# Shaping a nanobody against a NifU-like protein

The starting design is a 125-residue nanobody (VHH) that rests all three of its binding loops on a NifU-like protein from Chloroflexota, possibly a single domain of it. Every structure and outcome here comes from computation, and none has been confirmed by experiment.

Target sequence: MGDLYREQMLEHYHEPQNYGVLADAEVDVHLDNPTCGDTIHLTAQLDTEGRIAKVMFEGHGCVISMASASMLTEAVLGKTPQEVAALELHDIEDMMGGLRLSMGRVKCALLSVNALKKGLKERGRL

Starting nanobody: DVQLVESGGGSVQAGGSLRLSCAASGKTASLQWMGWFRQAPGKEREGVAAGIVYSGRTYYADSVKGRFTVSLDNAENTVYLQMNSLKPEDTALYYCAATSGVGRFPDRPEKYDYWGQGTQVTVSS

Predicted structure:
């Protein structure tokens, strides 16, 4: 179990999904974790039904924060802002294959989803 | 709700091939995973293959790697299972399953929200 989850996490860290910036995106948000120095730039576009149609990220950080961002951008396609807002820590741990995070890693794992939630809120979608 | 309808089951001799289809209808836009489980008589339901709807990333049980291929057609909300080099041990009732959950548990049936009725695959010696 640990080896499978570590392999998936390292794959997402080294070959991240949806890496980059969407031009002219509706959601365009930066978020930093000043405690550990992790940063993310998240851009997203919603479709005419209000579902997430495209999402991309760039950033710098630890394996946990970058792999979770890669996994998140894969996991939220087709979801509404309300479905994104309902995601909690246990969902992010499950997204990472059931990894249970120590207190020092929780902020890293939540950086991407918190950035997405922040950007959706700023656009009046939450 | 989501409805799943399987087709393509049947009887085949060992070494043969079958292709299963599963069409999803209803509120399918949030689906994250679609996949296949099977249950042989007297055994627990086991994961066979699954895919992430929007990325196409796939997962396979070790017993079917190299013989089975899962694929997804997002335009038609359909998942396929191509089964090659079939063995008598592959005889089972095959179920299509789907979930909107974000968890990466492709082989855990309790993590899937929607299920088809199943389609029988019988492989004779």
């Amino acid at each position: 179990m640990g080896d499978l989850y570590r392999e998936q996490m390292l794959e997402h860290y080294h070959e991240p999904q949806n890496y980059g910036v969407l031009a002219d995106a509706e959601v365009d948000v930066h978020l930093d974790n000043p405690t550990c120095g992790d940063t993310i730039h998240l851009t997203a576009q919603l479709d005419t039904e209000g579902r997430i149609a495209k999402v991309m990220f760039e950033g710098h950080g630890c394996v946990i924060s970058m792999a979770s961002a890669s996994m998140l951008t894969e996991a939220v396609l087709g979801k509404t802002p309300q479905e994104v807002a309902a995601l909690e820590l246990h969902d992010i741990e499950d997204m990472m294959g059931g990894l249970r995070l120590s207190m020092g890693r929780v902020k890293c794992a939540l950086l991407s989803v918190n950035a997405l939630k922040k950007g959706l809120k700023e656009r009046g979608r939450l | 709700d989501v409805q799943l309808v399987e087709s393509g089951g049947g009887s085949v001799q060992a070494g043969g091939s079958l292709r299963l289809s599963c069409a999803a209808s209803g509120k399918t836009a949030s689906l994250q995973w679609m996949g296949w489980f099977r249950q042989a008589p007297g055994k627990e339901r086991e994961g066979v293959a699954a895919g992430i709807v929007y990325s196409g990333r796939t997962y396979y049980a070790d017993s079917v790697k190299g013989r089975f291929t899962v694929s997804l057609d997002n335009a038609e909300n359909t998942v396929y299972l191509q089964m090659n080099s079939l063995k008598p041990e592959d005889t089972a009732l095959y179920y299509c399953a789907a979930t909107s959950g974000v968890g990466r548990f492709p082989d855990r049936p309790e993590k899937y929200d929607y299920w088809g009725q199943g389609t029988q695959v019988t492989v004779s010696s």

Numbering runs sequentially along each chain, without an antibody scheme. In CDR1, Ala29 leans on target Arg51, Ser30 hydrogen-bonds to target Arg51, Lys79 and Glu83, and Gln32 meets target Ala75. CDR2 gathers around the target's helical Glu74 and the loop that follows. CDR3 sets Val102 against target Ala75, Leu87 and Asp91, while Arg104 and Phe105 cover the target stretch from Asp94 to Gly98.

All replacements are in the nanobody, and each is made on the incumbent, the best design so far.

## Ala29Ser + Tyr59Phe + Gly103Ser

Do these replacements give better predicted affinity than the starting design has? No, far poorer, and no reliable binding pose emerges.

Ser29 puts a hydroxyl where alanine packs against target Arg51, and Phe59 removes one from a ring that grazes target Gln8. Ser103 adds a side chain close to target Asp94 and Met95. Any of the three could be responsible, and the starting design stays.

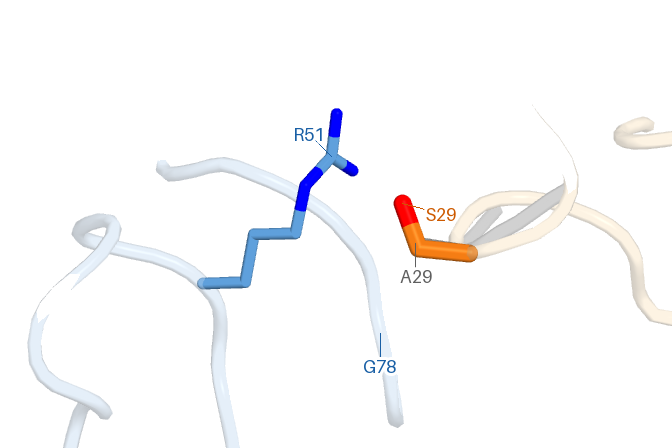
Ala29Ser is overlaid on the earlier pose near target Arg51 and Gly78, with the old side chain gray, the new one orange and target residues blue. These views use one predicted model apiece and draw its polar contacts as dashes; the text counts only contacts that most of the models share.

## Arg57Tyr

If the incumbent acquires Arg57Tyr, which way is binding expected to move? Upward, most likely.

This CDR2 arginine forms salt bridges with target Glu11 and Glu74. Tyrosine gives them up, instead packing against target Gln8 and hydrogen-bonding to it, while the nanobody's Arg104 gains a hydrogen bond to target His12. Exposed salt bridges can be worth little because water competes for both charges, which may explain why the exchange pays. Tyr57 is carried forward.

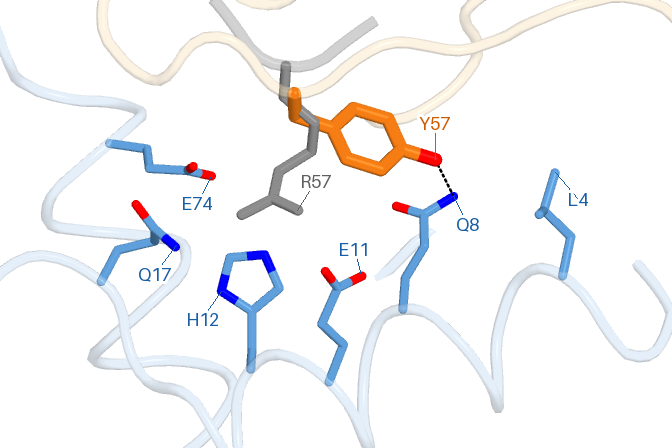
Arg57Tyr is shown with target Gln8, Glu11, His12 and Glu74.

## Tyr54Ile + Phe105Tyr

What does this pair do to modelled binding? It weakens it severely, leaving the nanobody without a credible placement.

In the incumbent, Tyr54 lies on target Leu77 and Gly78, and Phe105 on target Asp94, Gly97 and Gly98. Glycines expose backbone that a flat ring can cover. Branched isoleucine may fit there badly, or the new hydroxyl at 105 may lack a partner. Neither replacement is kept.

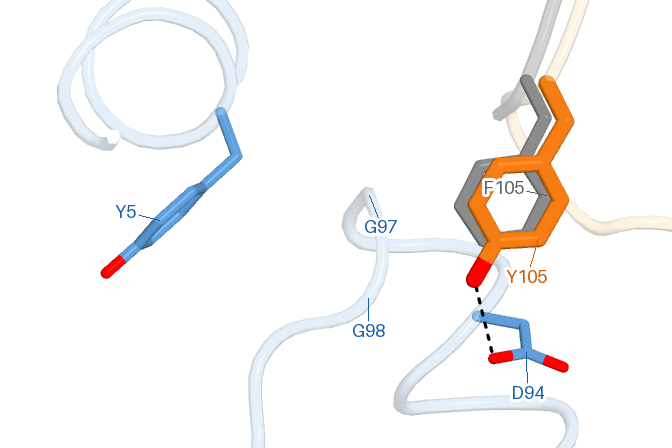
Phe105Tyr is shown with target Asp94, Gly97 and Gly98.

## Val102Phe + Gly103Val

Is affinity predicted to be better with these two than in the incumbent? No, much poorer, with no dependable pose.

Val102 nestles among target Ala75, Leu87, Asp91 and Met95, where a phenyl ring may be too bulky. Next door, valine restricts a backbone that glycine leaves flexible. Either could unsettle CDR3, and both are dropped.

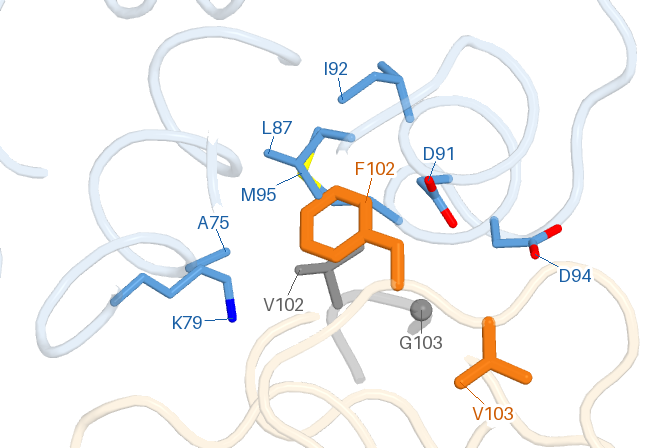
Val102Phe + Gly103Val is shown with target Ala75, Leu87, Asp91, Asp94 and Met95.

## Ile52Leu + Tyr59Phe + Gly103Asn

Suppose the incumbent takes on these three: where does predicted binding go? Sharply downward, and the complex becomes uncertain.

Ile52 only brushes target Glu74, Tyr59 now has no lasting contact, and Gly103 skims target Asp94 and Met95. Such light contacts do not explain the loss, so a change in loop shape is a possible cause. The incumbent stands.

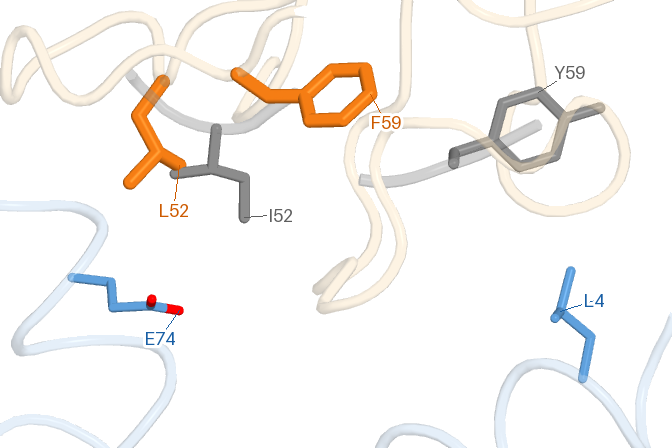
Ile52Leu + Tyr59Phe is shown with target Leu4 and Glu74.

## Gln32Ile + Ile52Leu + Arg104Lys

How does this combination affect computed binding? It weakens it greatly, and no convincing arrangement is found.

The incumbent's Arg104 forms a salt bridge with target Glu74, hydrogen-bonds to target Gln8, His12 and the backbone of Asp94 and Met95, and packs against Met95. Lysine keeps the charge but lacks arginine's flat, many-donor tip. That is a plausible cause, though Ile32 also removes an amide beside target Ala75 and Leu52 alters the branching near target Glu74. All three are discarded.

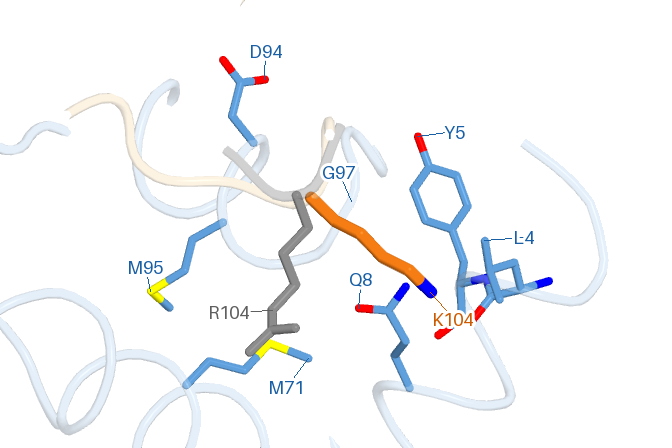
Arg104Lys is overlaid on the earlier pose near target Gln8, Met71, Asp94 and Met95.

## Gln32Asn + Tyr54Arg

Does this design have better predicted affinity than the incumbent? Yes, it does.

Gln32 packs against target Ala75, whereas the shorter Asn32 only grazes Ala75 and Lys79. Arg54 keeps tyrosine's contact with target Leu77, presumably through its long aliphatic stem, but loses the one with Gly78. These lighter contacts do not explain the gain, although added positive charge may suit a target rich in acidic residues. Both replacements join the incumbent, with the credit undivided.

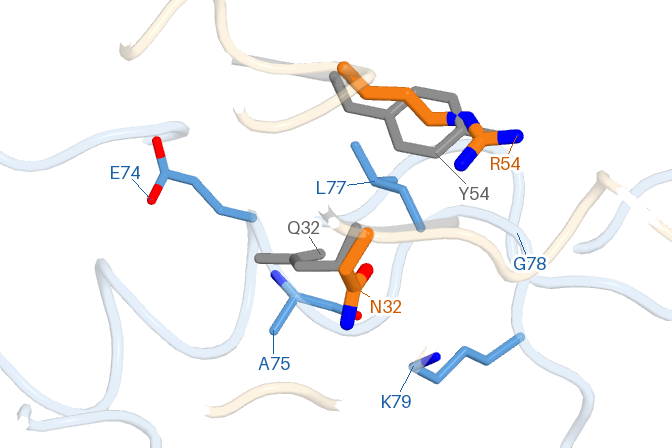
Gln32Asn + Tyr54Arg is shown with target Ala75, Leu77, Gly78 and Lys79.

## Gly103Ile + Arg104Tyr

Were the incumbent to acquire this pair, which way would modelled binding move? Far downward, with no trustworthy pose left.

Isoleucine brings a branched side chain into the glycine's place beside target Asp94 and Met95. Tyrosine cannot reproduce the salt bridge between Arg104 and target Glu74. Crowding and lost charge are both possible causes, and the pair is set aside.

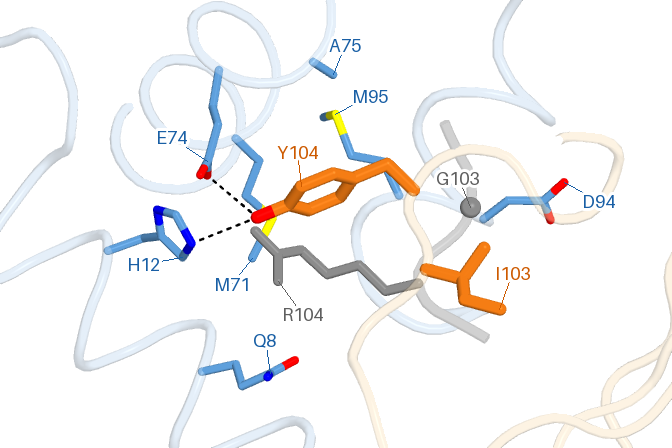
Gly103Ile + Arg104Tyr is shown with target His12, Glu74, Asp94 and Met95.

## Arg104Tyr

What does Arg104Tyr alone do to predicted binding? It weakens it drastically, and again the nanobody finds no secure position.

This replacement is therefore damaging even with Gly103 intact. Arginine lies along target Met95, pairs its backbone with that of target Asp94 and reaches target His12 and Glu74. A rigid, neutral ring probably cannot match that reach and polarity. Arg104 stays.

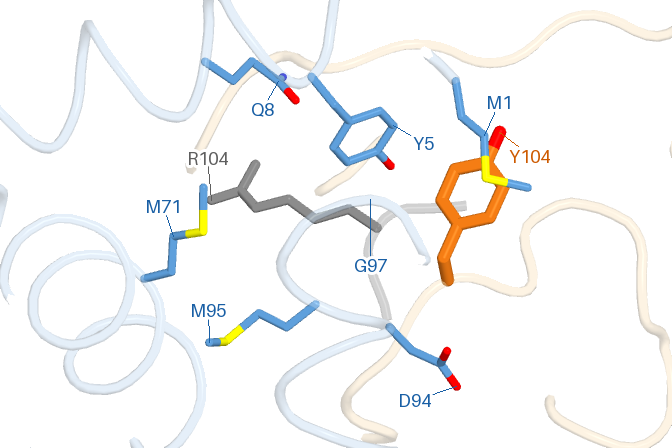
Arg104Tyr is shown with target Gln8, Met71, Asp94 and Met95.

## Arg54Met + Phe105Met

Do two methionines give better computed affinity than the incumbent has? No, far poorer, and the docking becomes unreliable.

Met54 could in principle pack against target Leu77, but it lacks arginine's charge. Met105 substitutes a flexible chain for the ring covering target Asp94, Gly97 and Gly98. As positions 54 and 105 again change together, their effects cannot be separated. Neither methionine is retained.

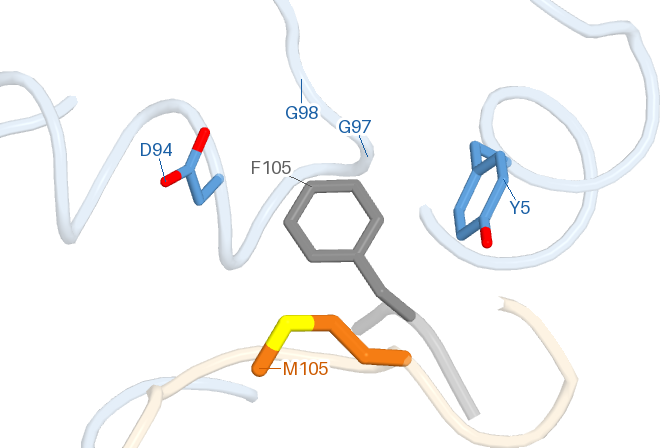
Phe105Met is shown with target Asp94, Gly97 and Gly98.

## Ser30Arg + Gly103Met + Arg104Gln

If these enter the incumbent, in which direction is binding expected to shift? Steeply downward, with no well-defined complex.

Ser30 packs against target Lys79 and makes a backbone hydrogen bond with it, so arginine here could bring like charges together. Met103 adds bulk near target Asp94 and Met95. Gln104 is shorter than arginine and uncharged, and Arg104Tyr has already shown this position to be sensitive. The incumbent is unchanged.

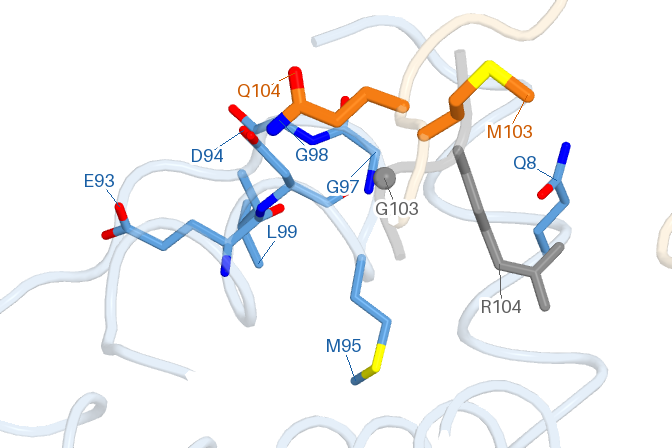
Gly103Met + Arg104Gln is overlaid on the earlier pose near target Gln8, Asp94 and Met95.

## Ile52Arg + Tyr57Glu + Val102Ile

What do these three do to modelled binding? They strengthen it.

Arg52 packs against target Glu74, as isoleucine does, and adds a salt bridge to it. Ile102 keeps valine's target neighbours, Ala75, Leu87, Asp91 and Met95, and its extra carbon may fill that space better. Glu57 gives up tyrosine's hydrogen bond to target Gln8 and makes no stable contact.

Elsewhere, Asn32 gains a hydrogen bond to target Lys79. Ser55 loses its hydrogen bond to target Glu74, and Arg104 loses its links to target His12 and Glu74. Arg52 thus appears to take over as the partner of Glu74, and Arg104 may matter for more than its salt bridge. All three are carried forward, though none is shown to help alone.

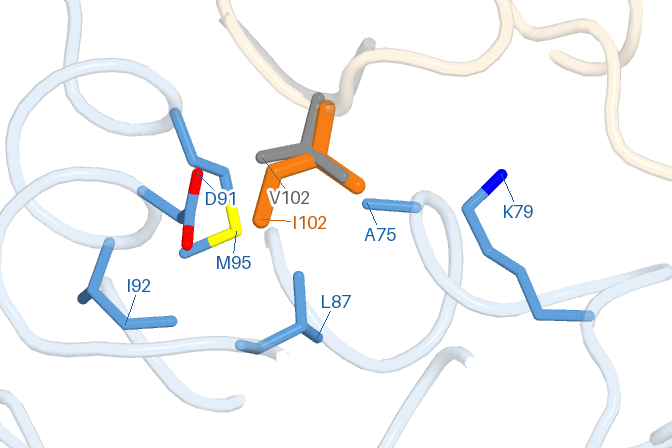
Val102Ile is shown with target Ala75, Leu87, Asp91 and Met95.

## Arg52Lys + Gly103Ile

Does this pair improve on the incumbent's predicted affinity? No, affinity is much poorer, and no pose can be trusted.

Lysine retains the charge facing target Glu74 but offers a different reach and hydrogen-bond geometry. Ile103 again places bulk beside target Asp94 and Met95, so the loss cannot be pinned on lysine. Both are rejected.

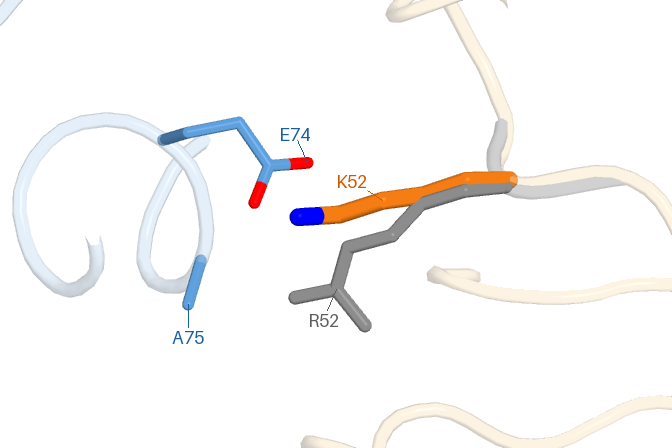
Arg52Lys is overlaid on the earlier pose near target Glu74 and Ala75.

## Ala29Val + Arg54Tyr

With these in the incumbent, which way would computed binding go? Downward, most likely, though the nanobody still docks.

Valine is larger than alanine, yet it only skims target Arg51, against which alanine packs. Tyr54 lies on target Leu77 as arginine does, and Glu57 picks up a hydrogen bond to target Gln8. Looser packing at 29 or lost charge at 54 may outweigh that bond. Ala29 and Arg54 remain.

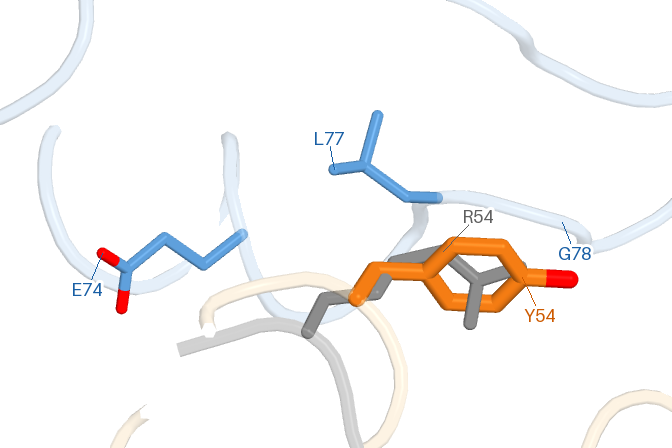
Arg54Tyr is shown with target Glu74, Leu77 and Gly78.

## Arg54Ala + Gly103Ile

How is binding predicted to respond to this pair? It weakens greatly, with no believable placement.

Alanine is probably too short to cover target Leu77 as arginine does. Ile103, beside target Asp94 and Met95, may again crowd or stiffen CDR3. Either could account for the result, and the incumbent holds.

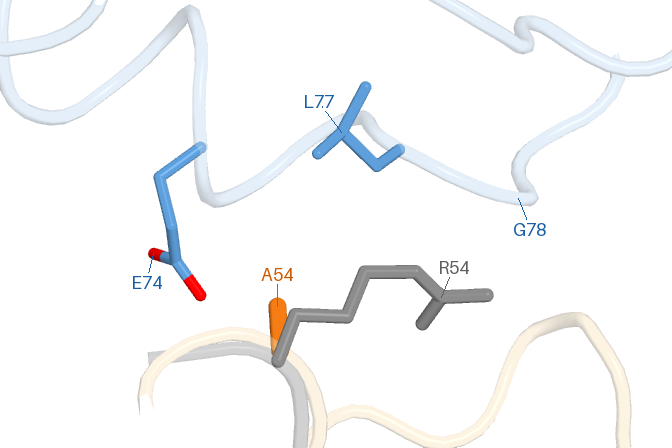
Arg54Ala is overlaid on the earlier pose near target Glu74, Leu77 and Gly78.

## The overall best design

The best design differs from the start by Gln32Asn + Ile52Arg + Tyr54Arg + Arg57Glu + Val102Ile, with position 57 passing through tyrosine. It is predicted to bind far better than the start, with a confidently modelled interface.

Final nanobody: DVQLVESGGGSVQAGGSLRLSCAASGKTASLNWMGWFRQAPGKEREGVAAGRVRSGETYYADSVKGRFTVSLDNAENTVYLQMNSLKPEDTALYYCAATSGIGRFPDRPEKYDYWGQGTQVTVSS

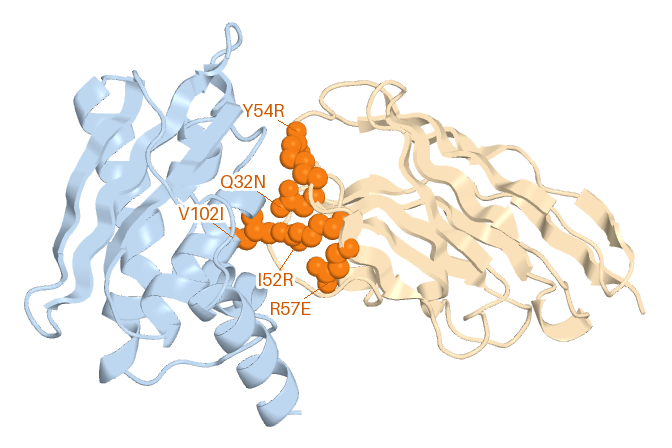
The whole final complex has the target in pale blue and the nanobody in pale orange, with side chains that differ from the start as orange spheres.

## What this target wants from a binder

In CDR3, the predictions favor a medium, branched hydrophobic residue at 102, against target Ala75, Leu87, Asp91 and Met95. They favor arginine at 104, lying on target Met95 and pairing with the backbone of Asp94, and phenylalanine at 105 over target Gly97 and Gly98. The best design's Lys111 also forms a salt bridge with target Asp94.

In CDR2, they favor arginine at 52 for target Glu74 and a long side chain at 54, preferably arginine, for target Leu77. Position 57 is more permissive. In CDR1, they favor small Ala29 against target Arg51, and polar Ser30 and Asn32 beside target Lys79, which the backbone of Ser100 also engages.

The predictions argue most directly against replacing Arg104, where tyrosine alone is enough to lose the pose. Every design that replaces Gly103 or Phe105, or puts phenylalanine at 102, also loses it. Those replacements never appear alone, so avoiding them is a precaution.